The target is a TFIIS N-terminal domain-containing protein from Euteleostomi.

Target sequence: MEDEVIPIAKKMDKMVQKKNAAGALDLLKELKNIPMTLELLQSTRIGTSVNAIRKQSTDEEVTSLAKSLIKSWNKLLGGPSTDKD

Starting antibody Fv, with each chain numbered sequentially: VH: QVQLLESGGKLVKPGGSLRLSCAASGFTFSSYDMIWIRQAPGKGLEWISYINSSGDSTIYADSLMGRFTISRDNAKNSLYLQMNSLRTEDTAVYYCARLYLLLDDGGGLTQSIDHWGQGTLVTVSS VL: DIVMTQSPLSLPVTPGEPASISCRSSQSLVDSDGVYLLEWYLQKPGQSPQLLIYLASKRASGVPDRFSGSGSGTDFTLKISRVEAEDAGVYYCMQALQDSRTFGGGTKVEIK

In silico complex, binder last:
Amino acid sequence: MEDEVIPIAKKMDKMVQKKNAAGALDLLKELKNIPMTLELLQSTRIGTSVNAIRKQSTDEEVTSLAKSLIKSWNKLLGGPSTDKD
Amino acid sequence: QVQLLESGGKLVKPGGSLRLSCAASGFTFSSYDMIWIRQAPGKGLEWISYINSSGDSTIYADSLMGRFTISRDNAKNSLYLQMNSLRTEDTAVYYCARLYLLLDDGGGLTQSIDHWGQGTLVTVSS
Amino acid sequence: DIVMTQSPLSLPVTPGEPASISCRSSQSLVDSDGVYLLEWYLQKPGQSPQLLIYLASKRASGVPDRFSGSGSGTDFTLKISRVEAEDAGVYYCMQALQDSRTFGGGTKVEIK
């Protein structure tokens, strides 16, 4: 699974470098179909890449999907659960 | 439970070399980025170097570039720091540490140092 | 390289009283999302450091709710609402905005 995620992360980083984050929709859809795990999030840095796409893009469909992925991955990480009280 | 255990610290003379090891257990070592941090006696914490989970990307503190080399062996669950051309100012306790990706629902993201080893003392003295 | 300055250097505290530690950075720690990449670590006597706070205000897992972080820009504060004996040690702030992370000089919290 790392061999599927790492290339996507690299492509997204390149799109951000070229100021073309709005073109990332197909890559985000591809990520949505990958069964993400805690270990994949830690090893691939995909969360960083998707967040950079979300921050740069002006395309609403791109930013909405990127935000949805980040939110679902935050639940998987189980980190700051204290926000719920 | 996550455990990190440094070894190899000892007394060396200026100009000498030393290799530190860090044994990892209780987690999937190959999934985590790792760092070295040092603490000179009576002083604060200083970040030294970084290596990503696969070992193909490394970063060093500017002041140490060229003298230290971080590496890892994921099959042995081990992290290493090769130190060359040692100076007296390199005297410190050396910690290996794990980076953990943390997200926030508002879009915040960081890698924090969630686990530290016990440290190993390197003394550089004539 | 971002310089991190902590105050006070030493903070004696009576158990049950509040404590406040200041950390100032030489430049803003805001990232492009408007969040601040500032962390707090505690090194208890004879122990390795441990993470307390990340993203300026978020408590790490297992950290008691008596610890709180706040601040923005270049000025950050760690507060302990009621200090307990186990809170003794040296507190460090750290910036995570740059790959070359830098720590503050430390604040030694002493009980009594």

Every structure and binding effect described here comes from computation, and none has been measured.

The first candidate carries heavy-chain L102F, in CDR-H3, and computed binding goes up from the starting design. The leucine has no steady contact with the target, whereas the phenylalanine rests against target P80, a loop residue. Aromatic faces pair well with proline rings, which plausibly explains the gain. Heavy-chain Y100 also reaches that proline now, and heavy-chain L101 settles against target Q42, although heavy-chain D105 loses its hydrogen bond to target N74. This candidate becomes the parent, the design on which further mutations are made.

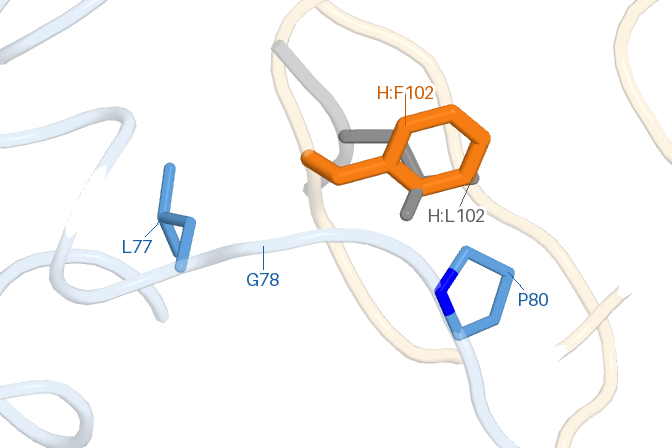
Heavy-chain L102F beside target L77, G78 and P80, with the old side chain in gray, the new one in orange and target residues in blue. Dashes in these pictures mark polar contacts in a single prediction; the discussion ignores those that don't recur across predictions.

Heavy-chain S31D, S53A and L101G come together in the next candidate, and computed binding goes down sharply. In the parent, S31 of CDR-H1 lies against target E39 and shares a backbone hydrogen bond with target S43, which S53 of CDR-H2 only grazes. L101 of CDR-H3 packs against target Q42 and R45 and bonds to the glutamine through its backbone. The candidate cannot be placed reliably on the target, so its contacts are unknown. Glycine would remove the leucine's packing and loosen the loop, and aspartate would bring like charges together, but this result cannot separate the three mutations.

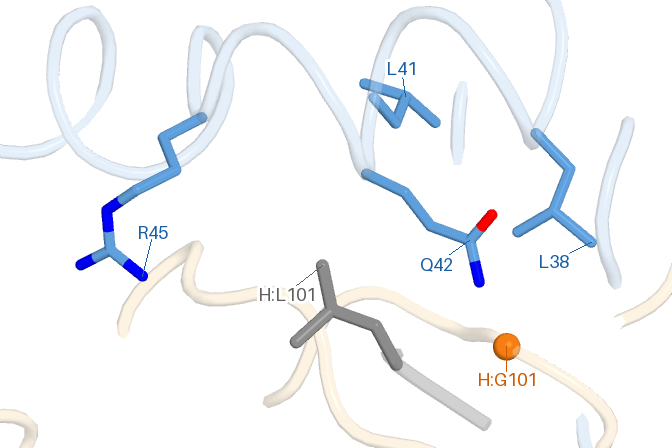
Heavy-chain L101G, shown with target L38, L41, Q42 and R45.

Combining heavy-chain S53Y and L101S with light-chain S61I also sends computed binding far down. The parent's light-chain S61, in CDR-L2, sits against target S81 and makes backbone hydrogen bonds with target P80 and T82. A branched isoleucine might crowd this close approach of the main chains, while serine at heavy-chain 101 gives up most of a hydrophobic side chain and tyrosine at 53 adds bulk near target S43. With no trustworthy model of the complex, these remain possibilities, and the parent is unchanged.

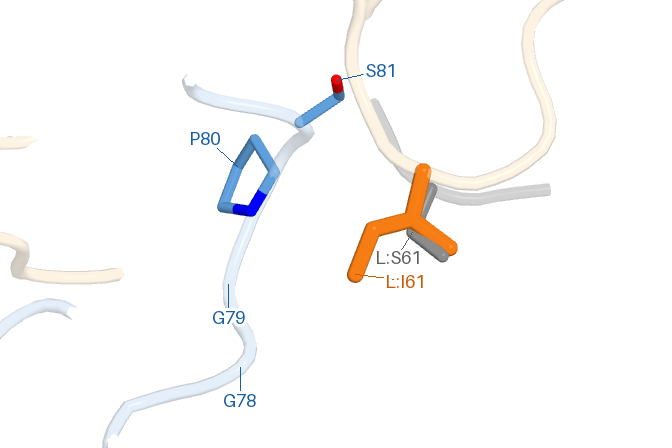
Light-chain S61I next to target G78, G79, P80 and S81.

With heavy-chain L109F alone, computed binding goes up by a large margin. The leucine, in CDR-H3, touches target G47 and T48. The phenylalanine keeps G47 and extends to target I70 and L77, hydrophobic residues on another helical stretch. Glycine leaves room on a helix surface, and a broad ring probably covers that space and the nonpolar side chains nearby better than leucine can. The gain comes even though heavy-chain L103 loses contact with target L77 and heavy-chain G106 loses a backbone hydrogen bond to target R54. L109F joins L102F in the parent.

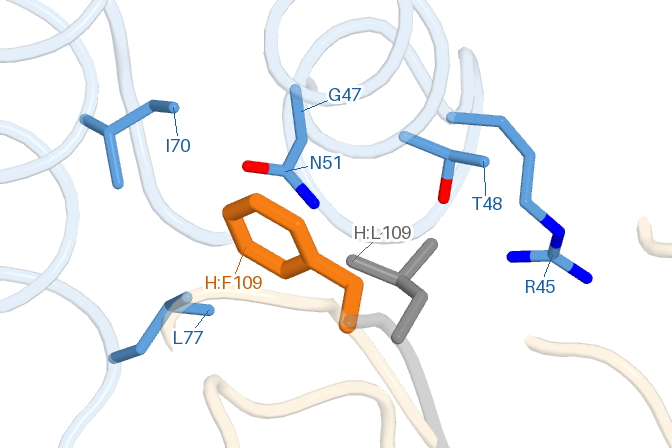
Heavy-chain L109F among target R45, G47, T48, N51, I70 and L77.

Heavy-chain S31D now appears by itself, and computed binding goes down steeply. The serine lies against target E39 while its backbone bonds to target S43, and no dependable pose emerges for the aspartate. Repulsion between neighboring carboxylates is the likely cause. The mutation is damaging enough alone that it may have contributed to the earlier triple's decline, though that does not clear its two companions. The parent keeps its serine.

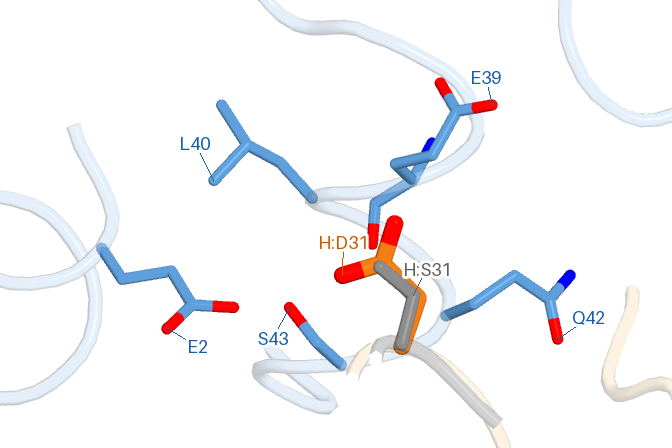
Heavy-chain S31D laid onto the parent's pose, with target E2, E39, L40, Q42 and S43.

Another candidate joins heavy-chain Y100F to light-chain A60Q and S61T, and computed binding falls far below the parent's. The tyrosine, in CDR-H3, packs against target L38, Q42 and P80 and hydrogen-bonds to the backbone of target L77. Phenylalanine, lacking the hydroxyl, touches L38, Q42 and L77 but loses both that bond and the proline. In CDR-L2, Q60 makes no steady contact where alanine brushed the target, and T61 merely skims target G78, without the serine's backbone bonds to target P80 and T82. The whole pose shifts. Both chains seem to lose their hold on the target loop, but no single mutation can be blamed, and none is kept.

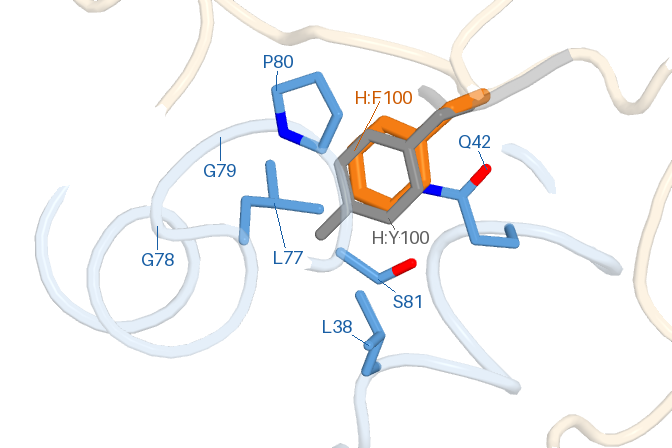
Heavy-chain Y100F with target L38, Q42 and the stretch from L77 to S81.

Heavy-chain T28V, in CDR-H1, leaves computed binding about level. Threonine and valine are branched side chains of similar size, and each rests against target E39. The threonine hydroxyl therefore appears to add little here. As the exchange offers no advantage, the parent retains T28.

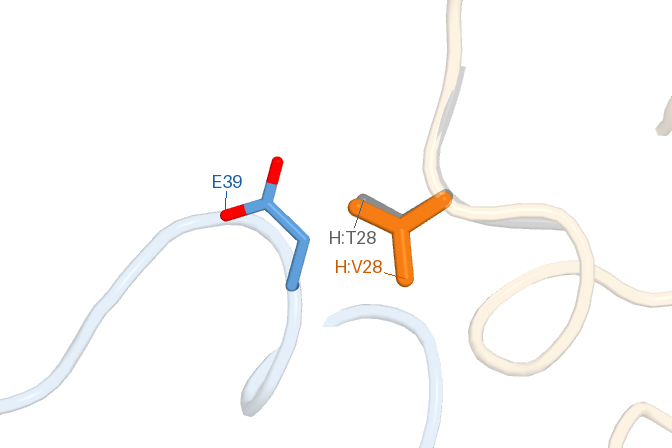
Heavy-chain T28V alongside target E39.

Under heavy-chain D114M, in CDR-H3, computed binding goes down. The aspartate makes only glancing contact with target P80, S81 and T82, while the methionine packs against P80, so the contacts do not explain the decline. Perhaps an aspartate near the base of CDR-H3 helps to set the loop's shape. Added packing does not guarantee better predicted binding, and D114 stays.

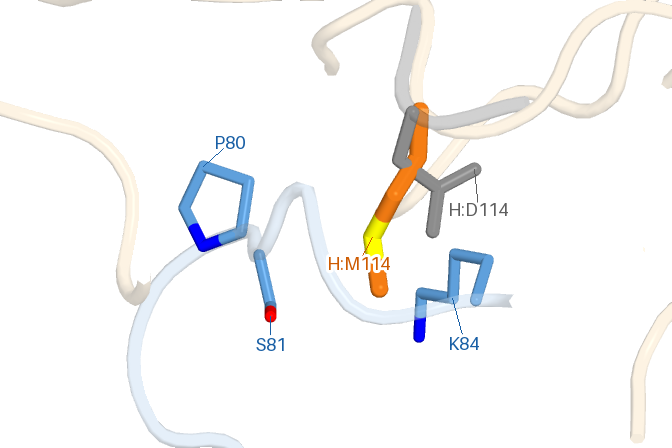
Heavy-chain D114M near target P80, S81 and K84.

Heavy-chain L103F and Q111Y are tried with light-chain S32D, and computed binding goes up. In CDR-H3, L103 touches target I70 and N74, and the phenylalanine adds target G47, W73 and L77, spreading over the patch that heavy-chain F109 also uses. Position 111 of the same loop only grazes target R45 with either side chain. In CDR-L1, the serine's hydrogen bond to target K55 becomes a salt bridge from the aspartate. This is the same substitution as heavy-chain S31D, but here the acid faces an opposite charge.

Elsewhere, heavy-chain F109 gives up target I70, heavy-chain Y100 gains packing with target L77 and G79, and heavy-chain G106 recovers its bond to target R54. The wider aromatic contact and the new charge pair are both reasonable sources of the gain, although their shares are unknown. All three mutations pass into the parent.

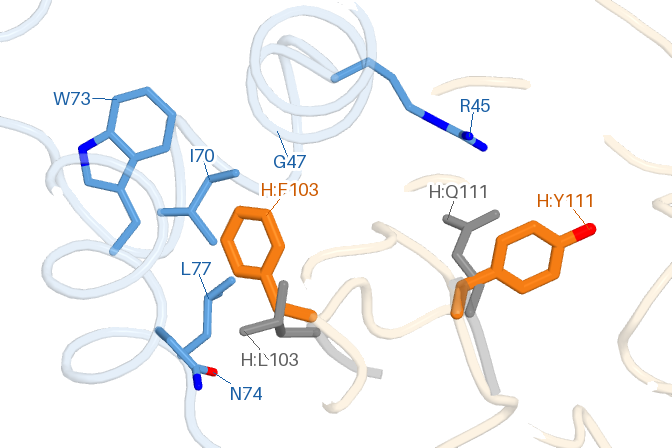
Heavy-chain L103F and Q111Y with target R45, G47, I70, W73, N74 and L77.

When heavy-chain Y111H is combined with light-chain A60E and S61D, computed binding goes down a long way. The parent's Y111 hardly meets target R45, but light-chain A60 and S61 both lie against target S81, and the serine pairs its backbone with target P80 and T82. The candidate's placement is too uncertain to read contacts from. Two adjacent acids may fit poorly here, especially with target D83 and D85 further along the loop, though an effect of the histidine cannot be excluded. The candidate is set aside.

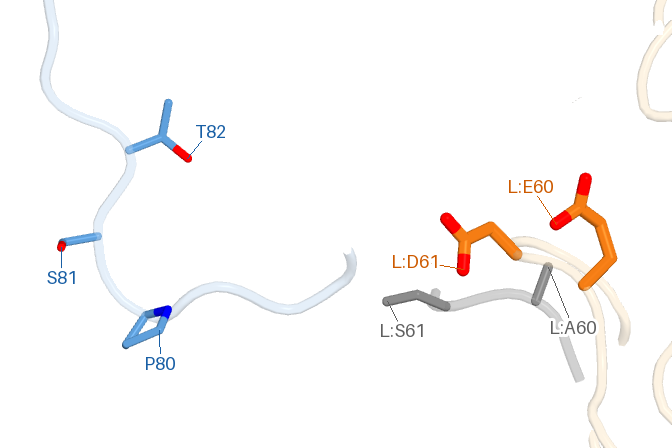
Light-chain A60E and S61D beside target P80, S81 and T82.

The single mutation heavy-chain Y100L brings computed binding down sharply. In this parent the tyrosine spans target L38, Q42, L77, G79 and P80 and hydrogen-bonds to the L77 backbone, linking the helical surface to the loop. The leucine version yields no reliable complex. Leucine is shorter and has neither a flat ring nor a hydroxyl, which suggests that hydrophobicity alone is insufficient at this position. The tyrosine remains.

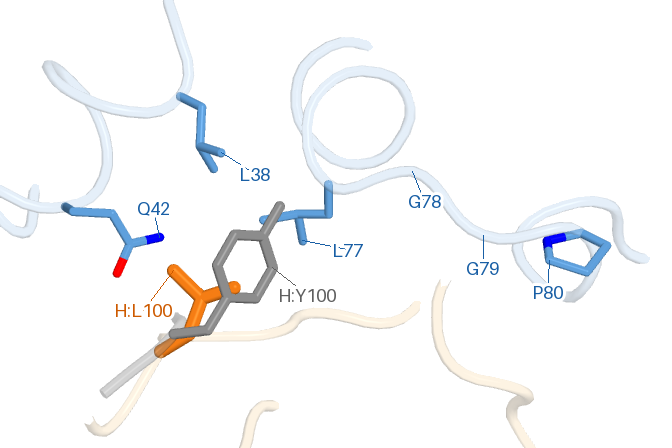
Heavy-chain Y100L amid target L38, Q42, L77, G78, G79 and P80.

For heavy-chain F102V, computed binding again goes far down. Valine still touches target P80, as phenylalanine does, so the mere presence of that contact cannot account for the difference. The neighbors do change: heavy-chain Y100 stops packing against target Q42 and L77, and heavy-chain L101 trades its packing on target Q42 for L41 and L77. Phenylalanine has now outperformed both leucine and valine here, possibly because its ring covers the proline more fully and supports the arrangement of CDR-H3. It stays in the parent.

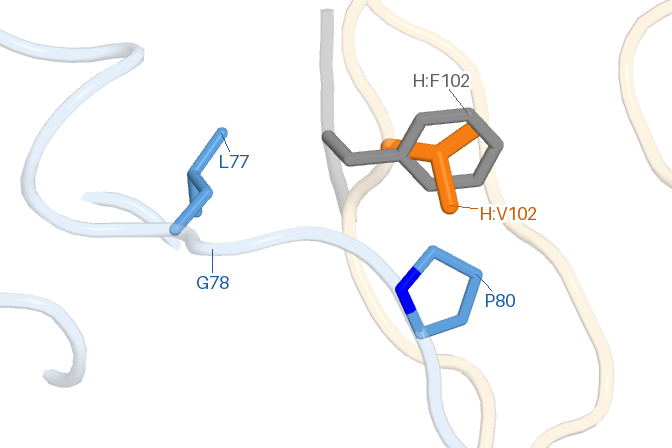
Heavy-chain F102V facing target L77, G78 and P80.

A candidate with heavy-chain L99K and Y100N plus light-chain D32G shows a large drop in computed binding. L99, in CDR-H3, only brushes target Q42 in the parent, whereas Y100 is broadly engaged and light-chain D32 forms a salt bridge with target K55. No credible pose is found for the candidate. Asparagine cannot supply the tyrosine's surface, glycine cannot form the salt bridge, and lysine introduces a charge at a nonpolar position. The result agrees with the other replacements of Y100 without isolating that site, and the parent stands.

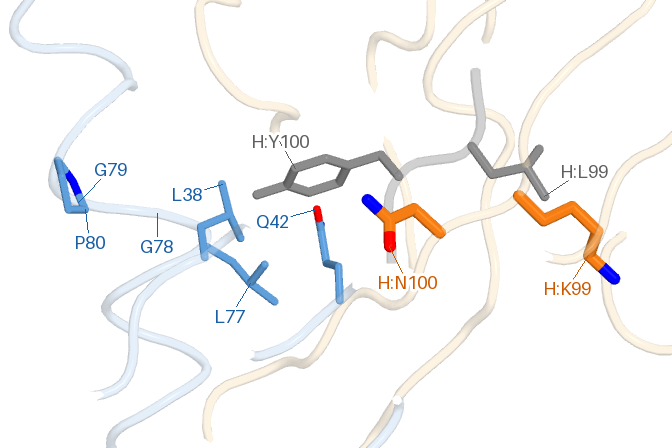
Heavy-chain L99K and Y100N with target L38, Q42 and the segment from L77 to P80.

Light-chain Y54K alters a framework position, and computed binding goes down heavily. The tyrosine lies against target P80, joining heavy-chain Y100 and F102 in an aromatic group around the proline. The lysine variant cannot be positioned with confidence, but a flexible, charged side chain is presumably a poor substitute for one wall of that enclosure. Framework residues can thus matter to a predicted interface, and Y54 is retained.

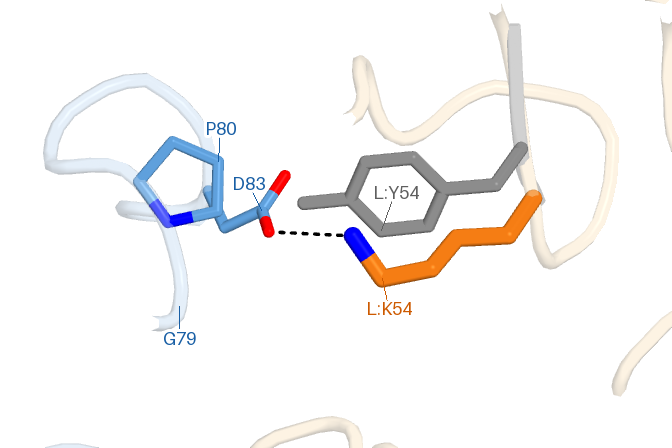
Light-chain Y54K close to target G79, P80 and D83.

With heavy-chain F103I, computed binding goes down. Isoleucine preserves the contacts with target I70, W73, N74 and L77 but does not reach target G47. Target R45 also loses its salt bridge with heavy-chain D33 and its hydrogen bond with heavy-chain Y50, and heavy-chain Y100 parts from target G79. Neither isoleucine nor the earlier leucine reaches G47, so the ring's longer span may help seat the binder across the helices. The parent keeps F103.

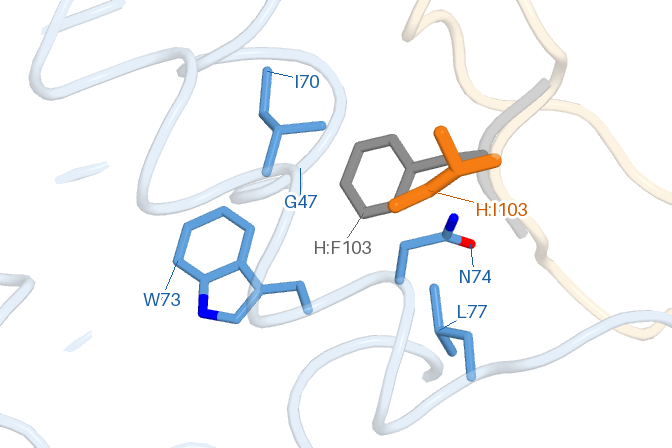
Heavy-chain F103I against target G47, I70, W73, N74 and L77.

The best design overall carries heavy-chain L102F, L103F, L109F and Q111Y together with light-chain S32D. Its computed binding is far above that of the starting design, and its interface is predicted with confidence.

Final sequence: VH: QVQLLESGGKLVKPGGSLRLSCAASGFTFSSYDMIWIRQAPGKGLEWISYINSSGDSTIYADSLMGRFTISRDNAKNSLYLQMNSLRTEDTAVYYCARLYLFFDDGGGFTYSIDHWGQGTLVTVSS VL: DIVMTQSPLSLPVTPGEPASISCRSSQSLVDDDGVYLLEWYLQKPGQSPQLLIYLASKRASGVPDRFSGSGSGTDFTLKISRVEAEDAGVYYCMQALQDSRTFGGGTKVEIK

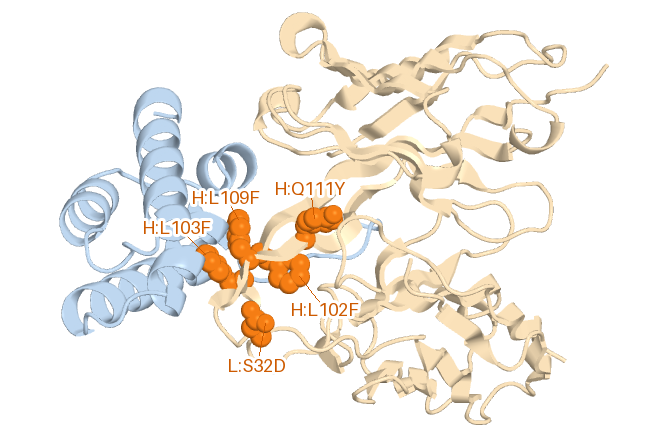
The whole final complex, with the target in pale blue, the binder in pale orange and the side chains that differ from the start as orange spheres.

Against this target, the predictions favor aromatic side chains on two neighboring surfaces. One is the helical patch around target G47, I70, W73 and L77, covered by phenylalanines at heavy-chain 103 and 109, with L109F giving the clearest single gain. The other is target P80, surrounded by heavy-chain Y100 and F102 and light-chain Y54. Tyrosine suits heavy-chain 100, where it offers both broad packing and a hydrogen bond to the target backbone.

Around these rings, the predictions favor matched charges and small residues where backbones meet. Light-chain D32 and D33 face the basic patch of target R54 and K55, and heavy-chain D33 pairs with target R45. A neutral serine suits heavy-chain 31. Light-chain A60 and S61 and heavy-chain L101 also look worth preserving, although they are changed only in combinations. Heavy-chain 28 accepts either threonine or valine, and the value of heavy-chain Y111 is unresolved. For predicted binding, the changes to avoid are an acid beside target E39, methionine in place of heavy-chain D114, and aliphatic or charged replacements for the rings that cover the helical patch and the proline.